Side-chain variants of a minibinder against a TetR/AcrR family regulator

A surface that mixes small side chains, exposed backbone and a few aromatic rings poses a chemical problem: a binder must cover the nonpolar parts without leaving buried polar groups short of hydrogen-bond partners. The site considered here, formed by helices and loops of a TetR/AcrR family transcriptional regulator from Pseudomonadota, was of this kind. All structures and binding effects described here were computed, not measured.

Target sequence: MGRSSQVKAQENRAKIVETACRLFRESGVENVSVAQVMAANAMTVGGFYKHFDSKDALVAEAFALAFDQSQQAWEQVYQRADAAAESRCAALVRQYLRNRATSNRCPLVAFAAPVVTGEVNEACAEAYVSGTEKLFETFVSEMTGADGSPPDAEDEDKARVLFAAMVGARLLAQAVGDAPWVKQMEAAVNKAASRPHRG

Starting binder, 77 residues in three helices: MTYAELFQAAYDAYNAFRREYGGASGRRGKREQNAARKALKEEIRALQAQFLRDNLHHSHDPDEVMRQVQRLSDLFL

Predicted structure:
């Protein structure tokens, strides 16, 4: 395949979005300027406006990318759980609470504040909502009954509680650190995810 | 002040910040970087305010003046 200026431009654009996604997850949207993103790619700030009309245009795409990456990562956890004959839900909750890498921070936690405060525009908020809905919907659909049967309404409510609990526990663990009560909270969430929900 | 002067002043302030704080690590380093970033933002906003005072009411294209301010905000804030 021969390289053209269109292929190079698309590669550069993808690099900008990938770098923005990483930096926004690490430091927060309000703490990352366009200049910082461009410098990390050894590109000029003028080059940014060849691809994007504004910082918010970049943020919206970076949010979408972060949620797509999370969806793919969660699918891999589910597939490994199947191979190990383990509950998909239990495996996901355990992996979610174990992951402490700053460059891989969950977009549910990392991006919530600017959406809540309105510091990002509607397209960014829509990307957050859409990505969250997709993660939530797949999480609920991956819940199974105690005997592997399809989930009933009570199973789905348990999944809703576990989703909220693991996100909350992740947030508190990141903010508070490794205090004994935080570890106990994480253990309780993992225990809940492992219990038969038939009762 | 002109747009070129505004941009150069903002760019210089950003590069000074990046040189001193761009490699921050750990919780203390990140807190110091964030405090310095807040100071940088205040400096750049003051430059933008001066630019608007000098240019907005005398410009034949006030929408372009506002776009110039917004692009600076996107780049450095």
């Amino acid at each position: 395949m021969g390289r053209s200026s269109q292929v190079k431009a698309q590669e550069n654009r993808a690099k900008i979005v990938e770098t923005a996604c990483r930096l926004f997850r690490e430091s927060g949207v309000e703490n990352v300027s366009v200049a910082q993103v461009m410098a990390a790619n050894a590109m000029t700030v003028g080059g940014f406006y060849k691809h994007f009309d504004s910082k918010d245009a970049l943020v919206a795409e970076a949010f979408a990318l972060a949620f797509d990456q999370s969806q793919q990562a969660w699918e891999q956890v589910y597939q490994r759980a199947d191979a190990a004959a383990e509950s998909r839900c239990a495996a996901l909750v355990r992996q979610y609470l174990r992951n402490r890498a700053t460059s891989n921070r969950c977009p549910l936690v990392a991006f919530a504040a600017p959406v809540v405060t309105g510091e990002v525009n509607e397209a960014c908020a829509e990307a957050y909502v859409s990505g969250t809905e997709k993660l939530f919907e797949t999480f609920v659909s991956e819940m199974t009954g105690a005997d592997g049967s399809p989930p009933d309404a009570e199973d789905e409510d348990k999944a809703r509680v576990l989703f909220a609990a693991m996100v909350g526990a992740r947030l508190l663990a990141q903010a508070v650190g490794d205090a004994p009560w935080v570890k106990q909270m994480e253990a309780a969430v993992n225990k809940a995810a492992s219990r038969p929900h038939r009762g | 002040m002109t747009y070129a002067e505004l941009f150069q002043a903002a760019y210089d302030a950003y590069n000074a910040f990046r040189r001193e704080y761009g490699g921050a690590s750990g919780r203390r380093g990140k807190r110091e970087q964030n405090a310095a970033r807040k100071a940088l933002k205040e400096e750049i906003r003051a430059l933008q305010a001066q630019f608007l005072r000098d240019n907005l009411h005398h410009s034949h294209d006030p929408d372009e003046v506002m776009r110039q301010v917004q692009r600076l905000s996107d780049l450095f804030l």

In the starting model, binder helix 1 met target A35 and Q36, helix 2 met the target loop at E30 and N31, and helix 3 reached target V34, A35, V45, Y49 and K55. Each variant was made from, and compared with, the best design up to that point, called the working design. All swaps refer to binder residues.

F76K put lysine at the end of helix 3, where phenylalanine had rested against target A35. The swap was expected to weaken the complex and was not kept. The variant could not be placed reliably on the target. A charged, flexible chain was probably a poor cover for the alanine methyl group.

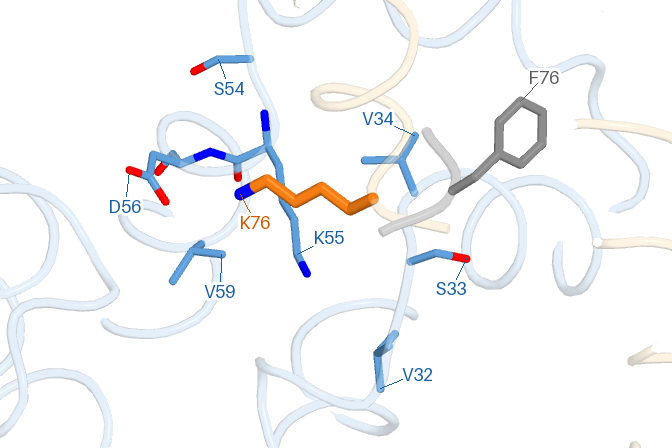
F76K laid onto the earlier design's pose near target S33, V34 and K55, with the old side chain gray, the new one orange and target residues blue. The close-ups each come from a single predicted structure, whose polar contacts are dashed; only those that persist from model to model count as bonds in the text.

R37F replaced a helix 2 arginine that lay against target N31 and hydrogen-bonded to its backbone. The substitution enhanced predicted affinity and entered the working design. The ring contacted target N31 and S33, and binder N34 also reached N31, while binder Y14 lost its bond to the target Q36 backbone and binder L75 lost touch with target V45. Broader coverage of the loop may have outweighed these losses.

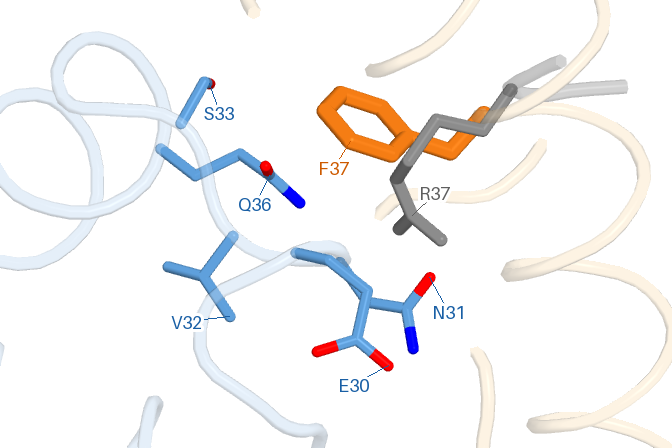
R37F beside target E30, N31, V32, S33 and Q36.

D74M removed a helix 3 aspartate that, in the working design, hydrogen-bonded to target Y49 and touched target S54 and K55. With methionine, the binder was predicted to hold the target far less firmly, so aspartate stayed. No dependable bound arrangement emerged, suggesting that this polar spot did not suit a longer side chain with little hydrogen-bonding ability.

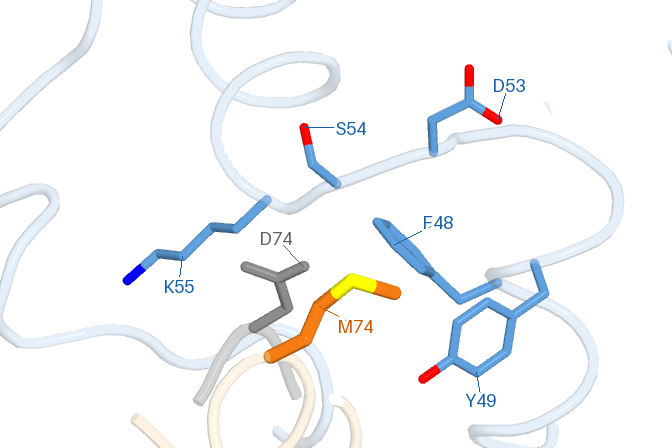
D74M with target F48, Y49, D53, S54 and K55.

F17L altered a helix 1 phenylalanine that only grazed target Q36. The swap was expected to weaken the complex greatly and was dropped. The model gave no reliable placement, and so marginal a contact did not explain the result. The ring may instead have supported the binder's own fold.

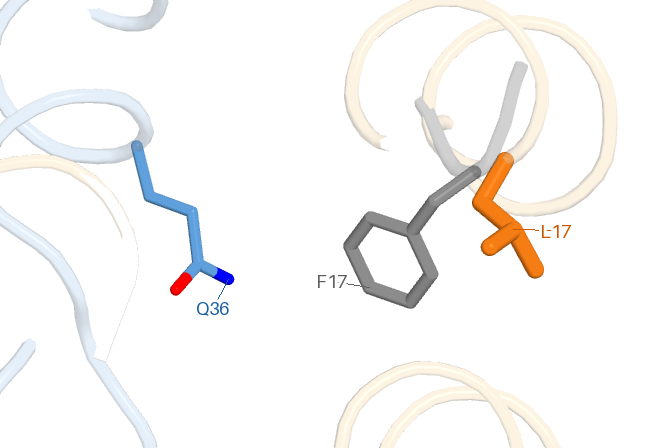
F17L near target Q36.

R71K exchanged one positive residue for another in helix 3, where arginine leaned on target Y49. The substitution was about neutral for predicted affinity, and arginine was retained. Lysine kept the contact and added a backbone hydrogen bond to Y49. Either long side chain could apparently lie along the ring.

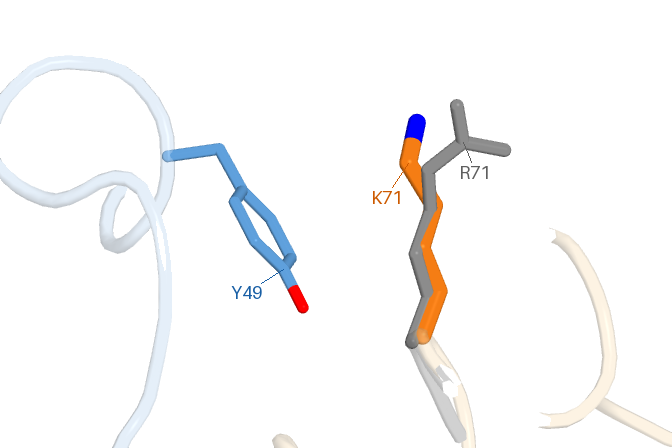
R71K beside target Y49.

L77M changed the binder's terminal residue, just beyond helix 3, which brushed target E30, S33 and K55. With methionine, the modelled binder held the target more firmly, and the swap was carried forward. Methionine made the same faint contacts, which left the gain unexplained.

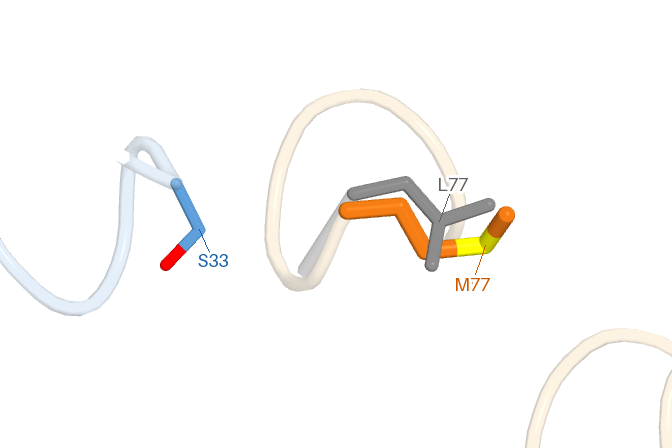
L77M near target S33.

F76Y added a hydroxyl to the ring covering target A35. This was expected to weaken the complex, and phenylalanine stayed. Tyrosine still met A35, and binder L75 regained target V45. However, hydrogen bonds from binder Y14 to the A35 backbone and from binder D74 to target Y49 disappeared, as did the contact of binder R18 with target A39. Accommodating the hydroxyl may have shifted the binder.

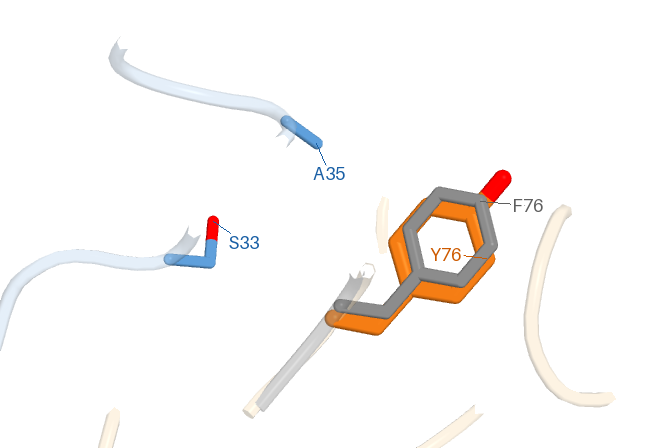
F76Y with target S33 and A35.

Y14H replaced a helix 1 tyrosine that lay over target A35 and Q36 and bonded to the A35 backbone. The substitution enhanced computed affinity and joined the working design. Histidine stayed against A35 and formed a hydrogen bond with target S33. Its smaller ring plausibly set a nitrogen at a suitable distance from the serine hydroxyl.

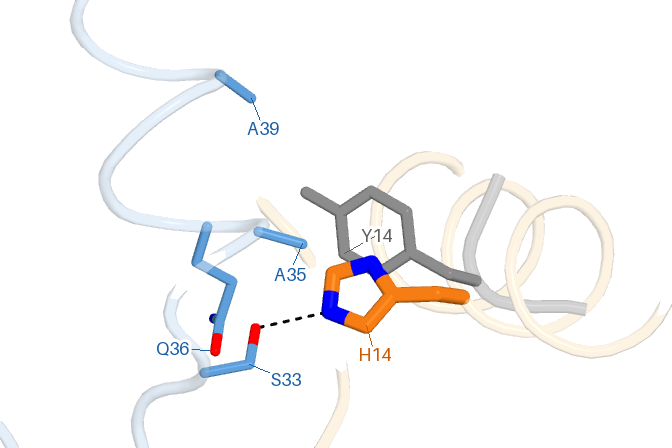
Y14H with target S33, A35, Q36 and A39.

L72I/D74N combined two swaps in helix 3. L72 had no persistent target contact, while D74 at this stage touched target S54 and K55 without bonding to Y49. With both swaps, the binder was predicted to hold the target more firmly, and both were kept. I72 likewise made no lasting contact, whereas N74 touched S54 and hydrogen-bonded to Y49 and the K55 backbone. Binder Y11 reached target V45 and binder R71 gained a backbone bond to Y49, although binder L75 no longer nestled against target V34. An amide, able to donate as well as accept hydrogen bonds, may have suited this spot, but neither swap was tested alone.

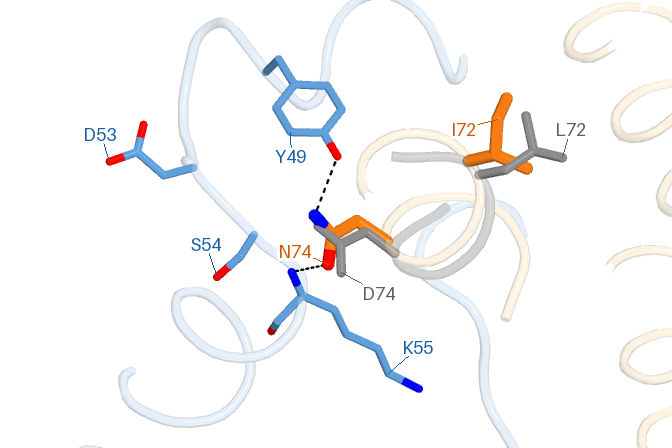
L72I/D74N with target Y49, D53, S54 and K55.

N34H introduced a ring in helix 2, where asparagine adjoined target N31. The swap was expected to leave the complex essentially unchanged and was not adopted. Histidine kept the N31 contact and also touched and hydrogen-bonded to target S27. The added bond may merely have replaced one to water.

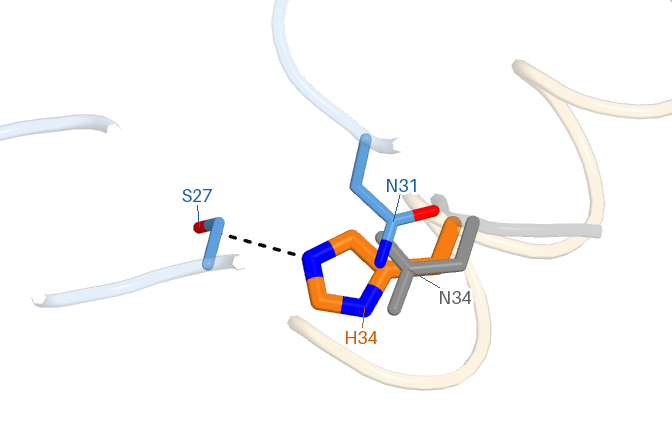
N34H beside target S27 and N31.

F37T put a short, branched residue in place of the ring spanning target N31 and S33. The substitution sharply reduced predicted affinity and was discarded. Threonine reached only N31, and the backbone bond from binder R71 to target Y49 was lost. The side chain was probably too small to cover the loop.

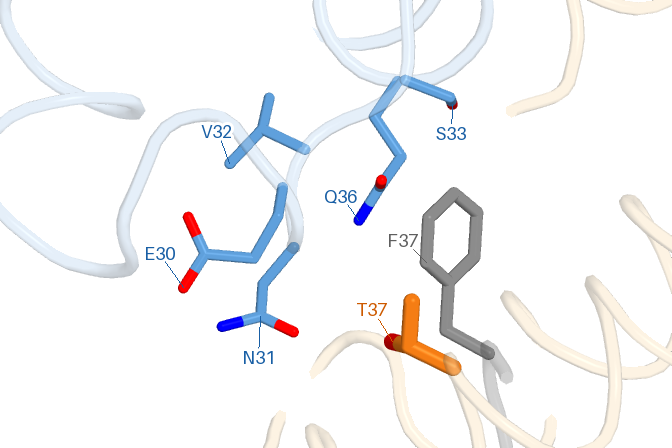
F37T with target E30, N31, V32, S33 and Q36.

F37N replaced the same ring over target N31 and S33 with an amide. With asparagine, the modelled binder held the target far less firmly, and phenylalanine remained. Asparagine only skimmed target E30 and N31. Bonds from binder R71 to target Y49 and from binder N74 to the target K55 backbone also vanished, suggesting that poor support at the loop unsettled helix 3.

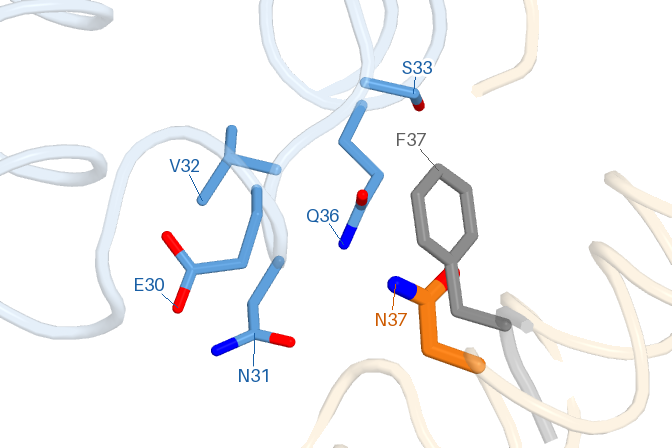
F37N with target E30, N31, V32, S33 and Q36.

F17H/R71L changed both the phenylalanine at the fringe of target Q36 and the arginine that lay on target Y49 and made a backbone bond to it. The pair was expected to weaken the complex and was set aside. H17 still grazed Q36, L71 touched Y49 without the bond, and binder Y11 lost target V45. Either a more polar ring in helix 1 or a shorter chain in helix 3 could have been responsible.

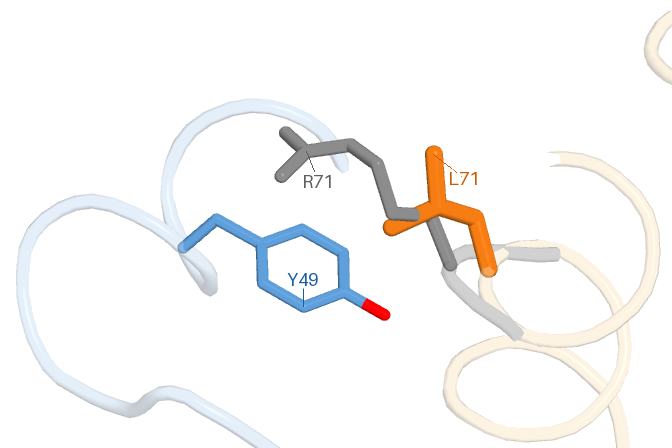
The R71L swap of F17H/R71L beside target Y49.

F37S left only a small hydroxyl-bearing side chain where phenylalanine had covered target N31 and S33. The substitution greatly reduced computed affinity and was not retained. No trustworthy binding geometry was obtained. As with threonine and asparagine, loss of the broad ring face was the likely cause.

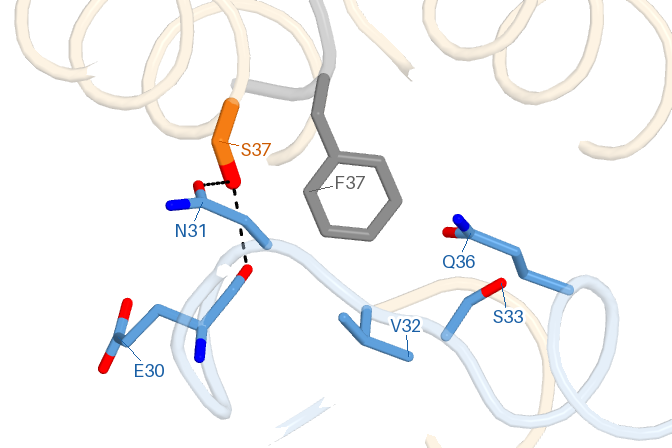
F37S with target E30, N31, V32, S33 and Q36.

L75N replaced a helix 3 leucine that sat among target V45, F48 and Y49 while its backbone bonded to those of target V34 and A35. With asparagine, the binder was predicted to hold the target less firmly, so leucine stayed. Asparagine kept the A35 bond and the V45 and Y49 contacts and added a hydrogen bond to Y49, but lost F48 and the V34 bond. Binder Y11 also left V45, and binder R71 lost its bond to Y49. The new polar interaction apparently could not make up for poorer filling of a hydrophobic patch.

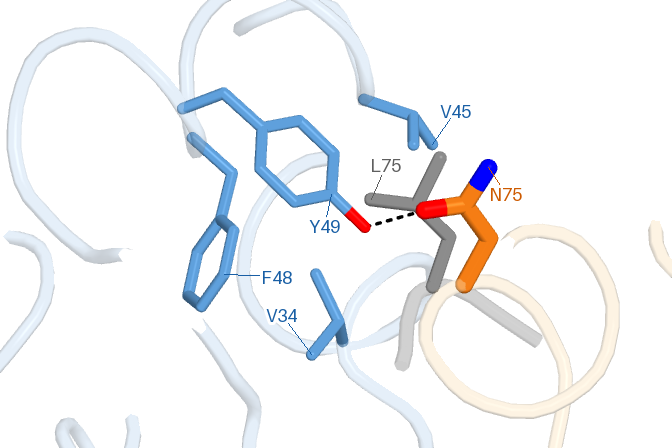
L75N with target V34, V45, F48 and Y49.

The best design overall carried Y14H/R37F/L72I/D74N/L77M. Its predicted binding ranked far above that of the start, and its interface was modelled with confidence.

Final sequence: MTYAELFQAAYDAHNAFRREYGGASGRRGKREQNAAFKALKEEIRALQAQFLRDNLHHSHDPDEVMRQVQRISNLFM

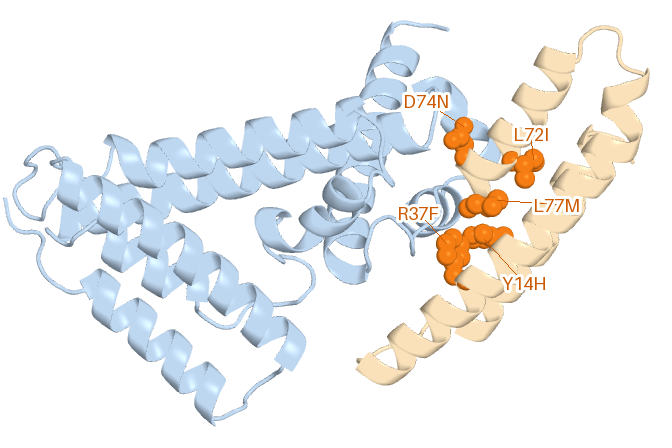
The whole final complex, with the target pale blue, the binder pale orange and side chains that differ from the start as orange spheres.

Taken together, the predictions favored nonpolar cover at three binder positions: phenylalanine at 37 across target N31 and S33, leucine at 75 among target V45, F48 and Y49, and phenylalanine at 76 over target A35 and V45. Around these they favored compact hydrogen-bonding residues, namely histidine at 14 for target S33 and asparagine at 74, tested only alongside I72, for target Y49 and the K55 backbone. Binder position 71 accepted arginine or lysine, and 34 accepted asparagine or histidine, while F17 and M77 were preferred despite scant contact. Binder Y11, R18, R27 and K41 met target V45, A39, Q174 and E30, respectively, but were not varied. The changes most disfavored by the predictions were small polar residues at 37, methionine at 74 and leucine at 17, followed by asparagine at 75, lysine or tyrosine at 76, and the F17H/R71L pair.